The target is the RNA-binding protein KhpA from an unclassified member of the Elusimicrobiota, possibly a single domain of it.

Target sequence: MKEAMCYLLNNLLEKREQAEIEYEEQGSISRFKIKVDPADRGKIIGKDGKIIRSLRNIFSIVGRKNNKKVFIEIV

Starting antibody Fv: VH: QVQLVESGPEMRKPGESLKISCKTSGYASKLVVFAWVRQLPGKGLQWMGIILPFFSLTRYHPSVQGHVTMSTDSSLTTAYLQWSSLKASDTGIYYCARGDIFEALPNGGASWGQGTLVTVSS VL: DIQLTQSPDSLAVSLGERATINCKSSQSLLDDQDDEYLLAWYQHKSGQPPKLLFFWASTRASGVSDRFSGSGSGTDFTLTIDNLQAEDVALYYCQHTFDFPYNFGQGTKLEIK

Folding the sequences together gives this model.
């Protein structure tokens, strides 16, 4: 899951090298904590939150394949 | 703007196989999402399933699980819907929809094919 | 599975009047992370593919007239068409994307009175 997120963020972000992705699995829960350059924050959130909601939806689908509930926080 | 062109109308007998297609006429993407939606005679719309090639993920509605197969070509520009053994109850119109992972839209996106009429009768 | 029940099954409304279509879910469609309801509305005219009208209950899709509005929360959702026009004659569906399978409602037929 972390590698997939890295790939997707590389398609969104301008300052990719400044992106920090923390990924943690504990029991049935998977958590992403994503820190990006302030200039890229709008790109990961998108207009009306469209991008971040799409990411949450997609990773929810992927997580269910592995019996995981996925949380994505932009810090 | 992406255009989707579905394969033409099909007539088959029960027990025959069939593979229909939905071809993108524009930009190819690894991050594509395809969905299939059908309308059976006298019925409303039914979501059949979704395929996300980037994640190697396919999910089917339980009513078609084991009866149909959804797939794509290697270039991710064409989606397929396939039956190994058609039933008369498969008669209906089959729509494909396409989008990408970054779209928060149902059924993968707002791009739809024109529909494929499938008729299965003795 | 989450079931969506639309009401009415059909309605006839005079030109220029308001049409109201309801959709009820068997459970809440609220997304824990985004405080949004994962409910969409579609228009389906004979001989055409389905057309997305709204997603997240109230967010208008591109190219959709401002005569249409989507609202609701929890399990109860509404599509409203103001100033009804002849081109609005169609079948209307709600659909959820909360969990698989992404079921549609049974549909509502809208006609001119």
């Amino acid at each position: 899951m972390k590698e997939a997120m890295c790939y997707l963020l590389n398609n969104l972000l301008e300052k990719r090298e400044q992106a920090e992705i923390e990924y943690e699995e504990q029991g049935s829960i998977s958590r992403f904590k994503i820190k990006v350059d302030p200039a890229d924050r709008g790109k990961i959130i998108g207009k009306d939150g469209k991008i971040i909601r799409s990411l949450r939806n997609i990773f929810s689908i992927v997580g269910r394949k592995n019996n995981k509930k996925v949380f994505i926080e932009i810090v | 703007q992406v255009q989707l062109v579905e394969s033409g109308p099909e007539m088959r007998k029960p027990g025959e196989s069939l593979k229909i297609s939905c071809k993108t006429s524009g930009y190819a993407s690894k991050l594509v999402v395809f969905a299939w939606v059908r309308q059976l005679p006298g019925k409303g719309l039914q979501w059949m399933g979704i395929i996300l090639p980037f994640f190697s993920l396919t999910r089917y509605h339980p009513s078609v699980q084991g009866h149909v197969t959804m797939s794509t070509d290697s270039s991710l520009t064409t989606a397929y819907l396939q039956w190994s053994s058609l039933k008369a109850s498969d008669t209906g119109i089959y729509y494909c929809a396409r989008g990408d992972i970054f779209e928060a839209l149902p059924n993968g996106g707002a791009s739809w094919g024109q529909g494929t009429l499938v008729t299965v009768s003795s | 599975d989450i079931q969506l029940t639309q009401s009415p099954d059909s309605l006839a409304v005079s030109l220029g009047e308001r049409a109201t279509i309801n959709c009820k879910s068997s459970q809440s469609l609220l997304d824990d992370q985004d405080d949004e309801y994962l409910l969409a509305w579609y228009q389906h005219k004979s001989g055409q593919p389905p057309k997305l009208l709204f997603f997240w209950a109230s967010t208008r899709a591109s190219g959709v007239s401002d005569r249409f509005s989507g609202s609701g929360s929890g399990t109860d959702f509404t599509l409203t068409i103001d100033n009804l026009q002849a081109e609005d004659v169609a079948l209307y569906y709600c659909q959820h994307t909360f969990d698989f399978p992404y079921n549609f409602g049974q549909g509502t037929k809208l006609e001119i009175k």

Numbering is sequential along each chain; residues marked VH or VL belong to the antibody, and all others to the target. The site is mostly helical. Ala4, Leu8, Leu12, Ile51, Leu55, Ile58, Phe59 and Val62 form a nonpolar surface facing VH, while Arg53, Arg56, Arg64 and a strand from Lys69 to Ile72 face VL. All structures and binding effects described here come from computation, not experiment.

## Mutant 1

Together, VH F55N and L57E are expected to hurt. VH Phe55 lies against Ala4, Ile58, Phe59 and Val62, whereas asparagine only grazes Val62. VH Glu57 trades nonpolar contacts for a salt bridge with Lys65, apparently too little compensation. The starting sequence remains the working design.

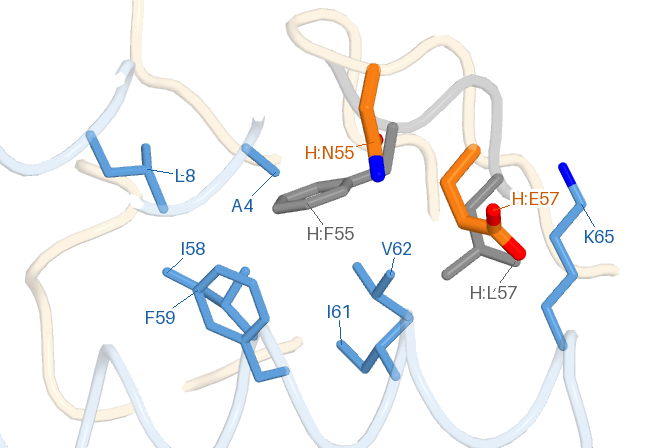
VH F55N and L57E near Ile58, Phe59, Val62 and Lys65, with old side chains gray, new ones orange and target residues blue. The close-ups each come from a single predicted structure, whose polar contacts are dashed; the text follows the consensus of the predictions, so the two can differ.

## Mutant 2

VH A104G and G108A with VL Y102L give a better predicted binder, which becomes the working design. VH Gly104 keeps the backbone hydrogen bond to Ser54, which needs no side chain, and the other new residues make no lasting contact. The gain may be indirect, since VH Pro106 now meets Ile58 and VL Leu38 meets Asn57.

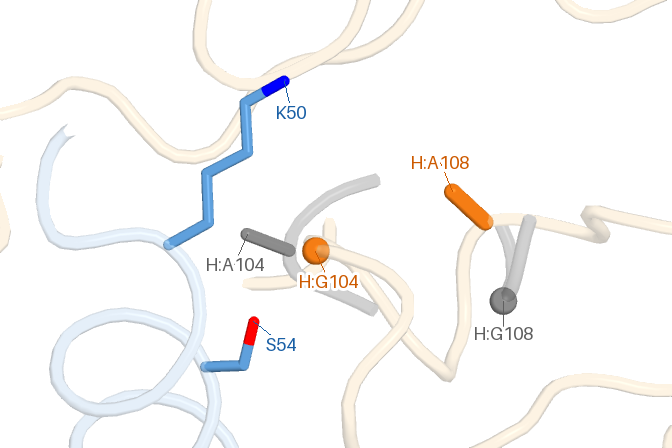
VH A104G and G108A with Lys50 and Ser54.

## Mutant 3

VH T58I and L105I are predicted to be harmless but no improvement, and are not retained. VH position 58 stays clear of the target, and VH position 105 loses only a glancing contact with Asn57.

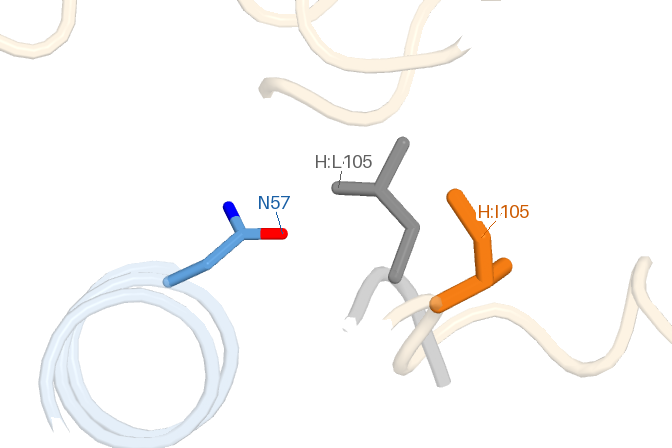
VH L105I beside Asn57.

## Mutant 4

Combining VH F54D with VL W56F is computed to be unfavorable. VH Asp54 loses Tyr7 and puts a charge beside nonpolar Leu8. The smaller ring of VL Phe56 retains Arg53 but no longer reaches Lys50. Either loss could be responsible.

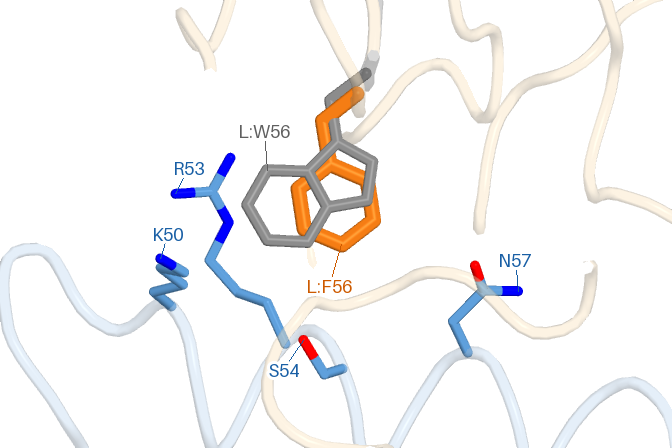
VL W56F with Lys50 and Arg53.

## Mutant 5

VH L52I and F102L with VL D32E leave predicted binding about the same, so the working design stands. VH Ile52 draws back from Ile58, and VH Leu102 keeps Leu12 and Leu55, losing Ile51 but gaining a backbone hydrogen bond to Ser54. VL Glu32 preserves the Lys69 salt bridge.

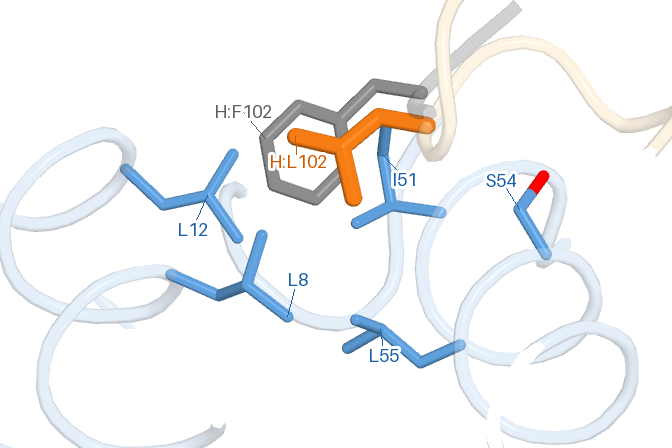
VH F102L among Leu12, Ile51 and Leu55.

## Mutant 6

VH R59Y and VL D34H are computed to be neutral together and are set aside. VH Tyr59 gains contact with Lys65, while VL His34 still touches Arg56 but forfeits the salt bridge. The effects may cancel.

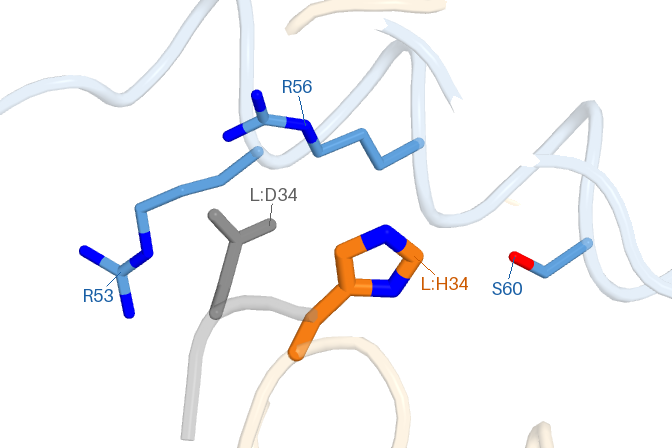
VL D34H near Arg53 and Arg56.

## Mutant 7

VH K30L with VL Q33I and W56S is expected to hurt badly. VL Gln33 hydrogen-bonds to Arg56 and the backbone of Val70 and Ile72, which an isoleucine side chain cannot do. VL Ser56 gives up the tryptophan's broad contact with Lys50 and Arg53. These losses probably outweigh VH Leu30 settling against Tyr7.

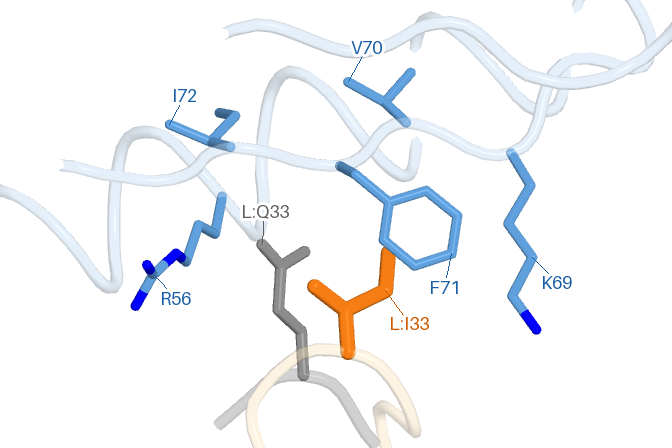
VL Q33I beside Arg56, Val70, Phe71 and Ile72.

## Mutant 8

VH F54L and L57F with VL E36I are predicted to be helpful, and all are carried forward. VH Leu54 adds Ala4 to its contacts with Tyr7 and Leu8, and VH Phe57 keeps Val62 and Lys65. VL Ile36 replaces a salt bridge to Arg53 with packing, plausibly along the arginine's aliphatic stem, while VL Asp99 gains a salt bridge with Arg64. Their separate contributions are unresolved.

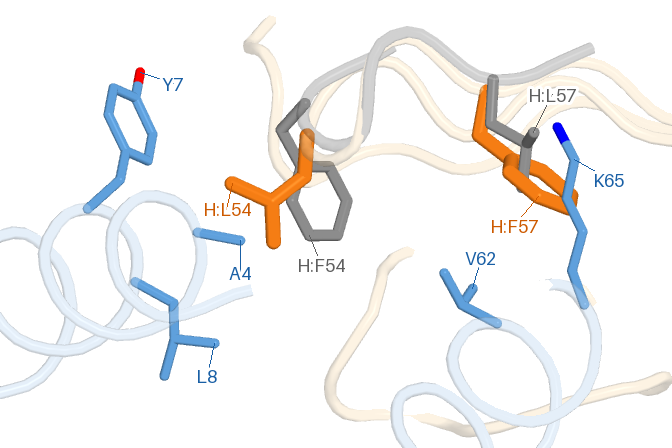
VH F54L and L57F with Ala4, Tyr7, Leu8, Val62 and Lys65.

## Mutant 9

VH L52T with VL L38M yields a much poorer predicted binder. The direct contacts hardly explain this: VH Leu52 only brushes Val62, and VL Met38 still meets Asn57. The loops may shift, as the bonds from VL Thr97 to Asn57 and VL Asp99 to Arg64 disappear.

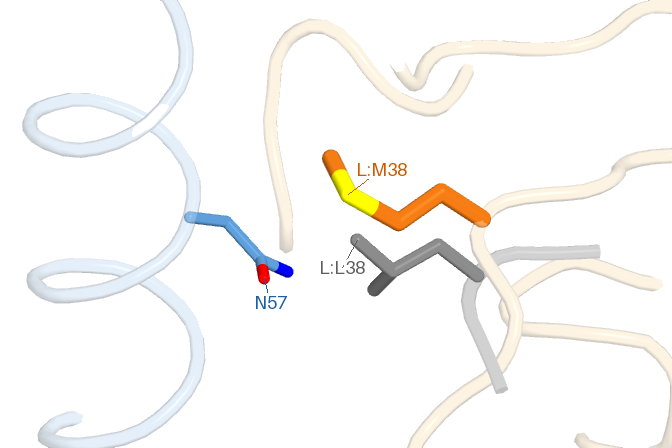
VL L38M beside Asn57.

## Mutant 10

VH I101R and G104N with VL D32P are computed to be strongly unfavorable. VH Arg101 abandons Ile58 and brings positive charge toward an already basic site, and VL Pro32 cannot pair with Lys69. VH Asn104 retains the backbone bond to Ser54, making it a less obvious cause.

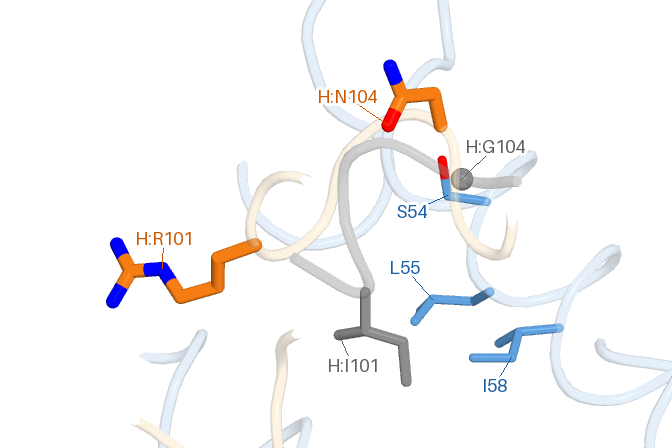
VH G104N and I101R with Ser54, Leu55 and Ile58.

## Mutant 11

VH L54G and F102L with VL L102P are predicted to be very harmful. Without a side chain, VH Gly54 loses Ala4 and Leu8 and scarcely reaches Tyr7. VH Leu102 keeps only Ile51, and VL Pro102 makes no contact. Because VH F102L is tolerated in mutant 5, the accompanying substitutions or the changed background probably matter.

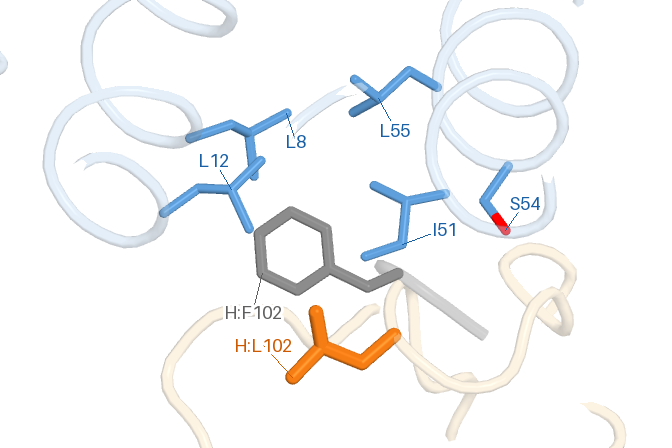
VH F102L with Leu8, Leu12, Ile51 and Leu55.

## Mutant 12

A much poorer predicted binder results from VH F55L and I101A with VL L38I. VH Leu55 holds Ala4 but loses Met1, Ile58, Phe59 and Val62, and VH Ala101 also falls short of Ile58. VL Ile38 keeps Asn57. Nonpolar character alone seems insufficient without the size to cover this surface.

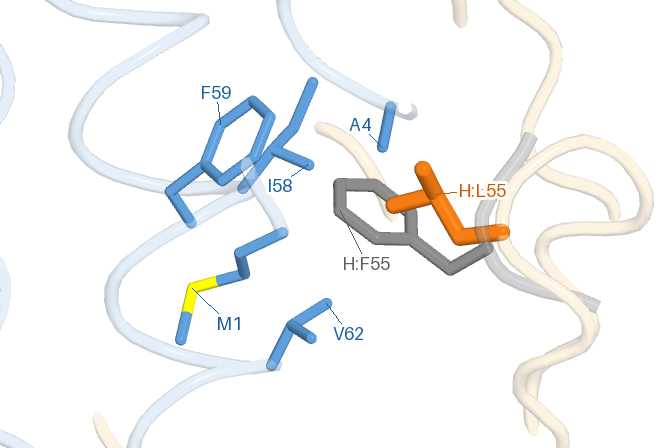
VH F55L near Ala4, Ile58, Phe59 and Val62.

## Mutant 13

VH Y27I, K30D and F55Q are expected to hurt severely. VH Gln55 retains only Ala4, again uncovering the nonpolar patch. VH Asp30 moves from Tyr7 to Asn11, VH Ile27 loses a faint contact with Asn11, and neighboring VH Leu31 releases both residues.

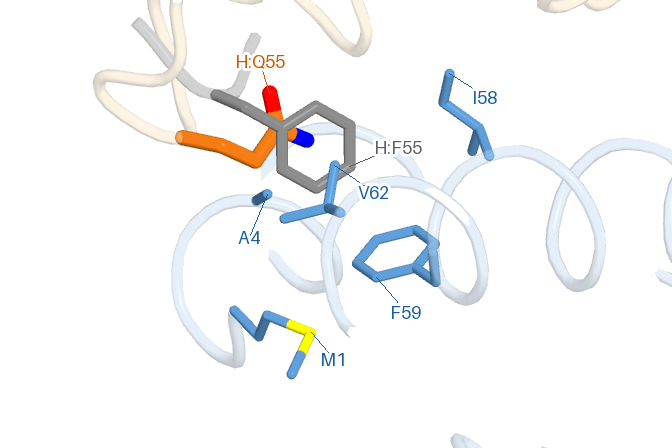
VH F55Q near Ala4, Ile58, Phe59 and Val62.

## Mutant 14

VH L54F, F57L and I101M are computed to be unfavorable. The first two restore starting residues: VH Phe54 meets the same partners as leucine, but VH Leu57 loses Val62. VH Met101 keeps Ile58. This is consistent with a benefit from the VH substitutions of mutant 8, although the methionine confounds the comparison.

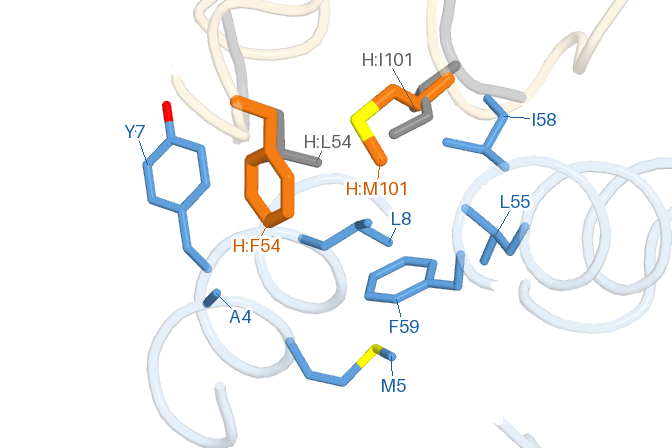
VH L54F and I101M with Ala4, Tyr7, Leu8 and Ile58.

## Mutant 15

VH G99K with VL D35N and T97Y makes little predicted difference and is not adopted. The first two positions do not engage the target, and VL position 97 bonds to Asn57 through its backbone, which tyrosine does equally.

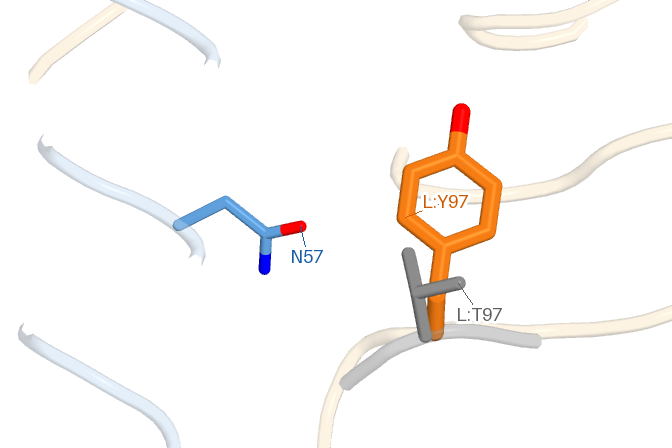
VL T97Y beside Asn57.

## Mutant 16

VH F55Y and F102Y with VL L102R are predicted to be highly harmful. VH Tyr55 keeps most of its partners, but VH Tyr102 loses Leu8, Leu55 and the bond to Ser54. Hydroxyls may be costly in these nonpolar surroundings, and VL Arg102 probably adds repulsion by approaching Arg64.

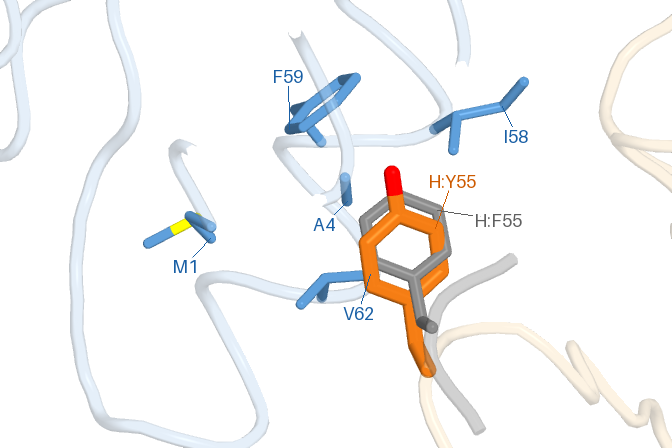
VH F55Y near Ala4, Ile58, Phe59 and Val62.

## Mutant 17

VH L54G and F102L with VL D34L are expected to hurt greatly. As in mutant 11, the VH pair loses Leu8, Leu55 and the bond to Ser54. VL Leu34 also removes the Arg56 salt bridge, but mutant 6 tolerates that loss, which points toward the VH pair.

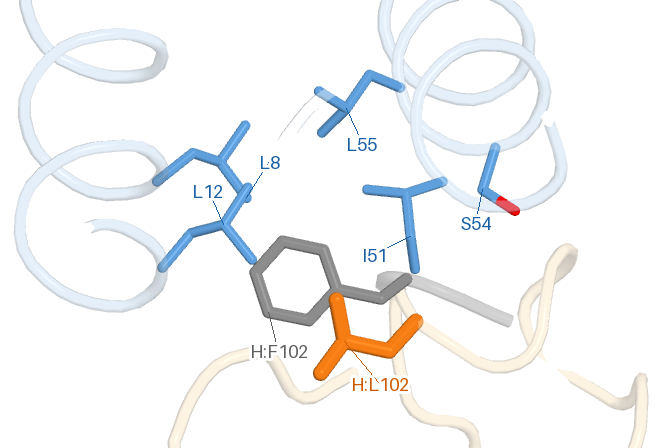
VH F102L with Leu8, Leu12, Ile51 and Leu55.

## Mutant 18

VH T58I with VL F100V is computed to be favorable and becomes the working design. VL Val100 contacts Lys65 instead of Ile61, which VH Phe57 takes over, and VH Ile101 gains Leu8. VH Ile58 makes no contact and is part of neutral mutant 3, so the smaller valine, perhaps making room for VH Phe57, is the likelier contributor.

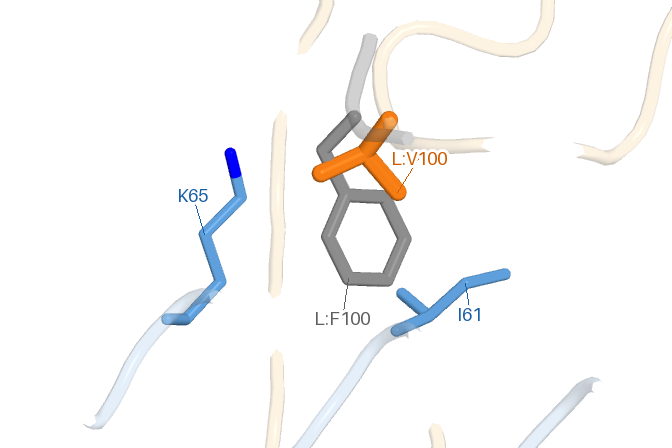
VL F100V with Ile61 and Lys65.

## The resulting design

The best design is mutant 18, a far better predicted binder than the start, with a confidently modelled interface. It carries VH F54L, L57F, T58I, A104G and G108A, and VL E36I, F100V and Y102L.

Final sequence: VH: QVQLVESGPEMRKPGESLKISCKTSGYASKLVVFAWVRQLPGKGLQWMGIILPLFSFIRYHPSVQGHVTMSTDSSLTTAYLQWSSLKASDTGIYYCARGDIFEGLPNAGASWGQGTLVTVSS VL: DIQLTQSPDSLAVSLGERATINCKSSQSLLDDQDDIYLLAWYQHKSGQPPKLLFFWASTRASGVSDRFSGSGSGTDFTLTIDNLQAEDVALYYCQHTFDVPLNFGQGTKLEIK

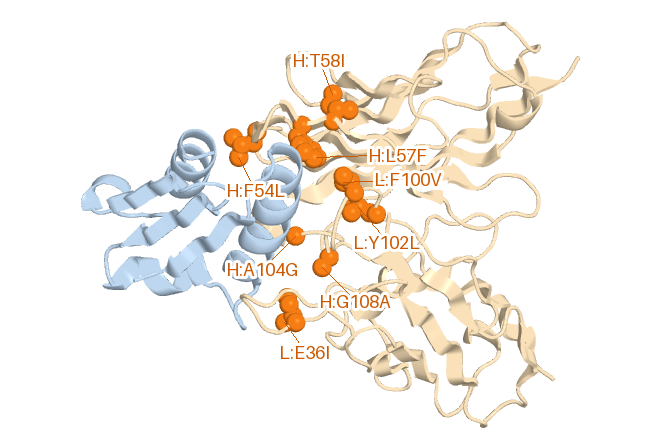
The final complex, with the target pale blue, the antibody pale orange and side chains that differ from the start as orange spheres.

## What the target favors

Although no substitution is tested alone, the predictions favor substantial nonpolar side chains across the helical surface. These are VH Phe55 against Ile58, Phe59 and Val62; VH Leu31 and Leu54 against Tyr7 and Leu8; VH Phe57 against Ile61, Val62 and Lys65; and VH Ile101 against Ile58. VH Phe102 covers Leu12, Ile51 and Leu55, where leucine is tolerated in only one combination. Small residues suffice at VH 104, which bonds through its backbone, and at VL 100.

Along the basic edge, the favored design has VL Gln33 hydrogen-bonding to the strand, VL Trp56 against Lys50 and Arg53, and acids at VL 32, 34 and 99 facing Lys69, Arg56 and Arg64. Not every salt bridge appears necessary, since nonpolar VL Ile36 serves beside Arg53. The predictions disfavor combinations that shrink the central nonpolar residues or make them polar, remove the hydrogen bonds of VL Gln33, or place arginine at VH 101 or VL 102.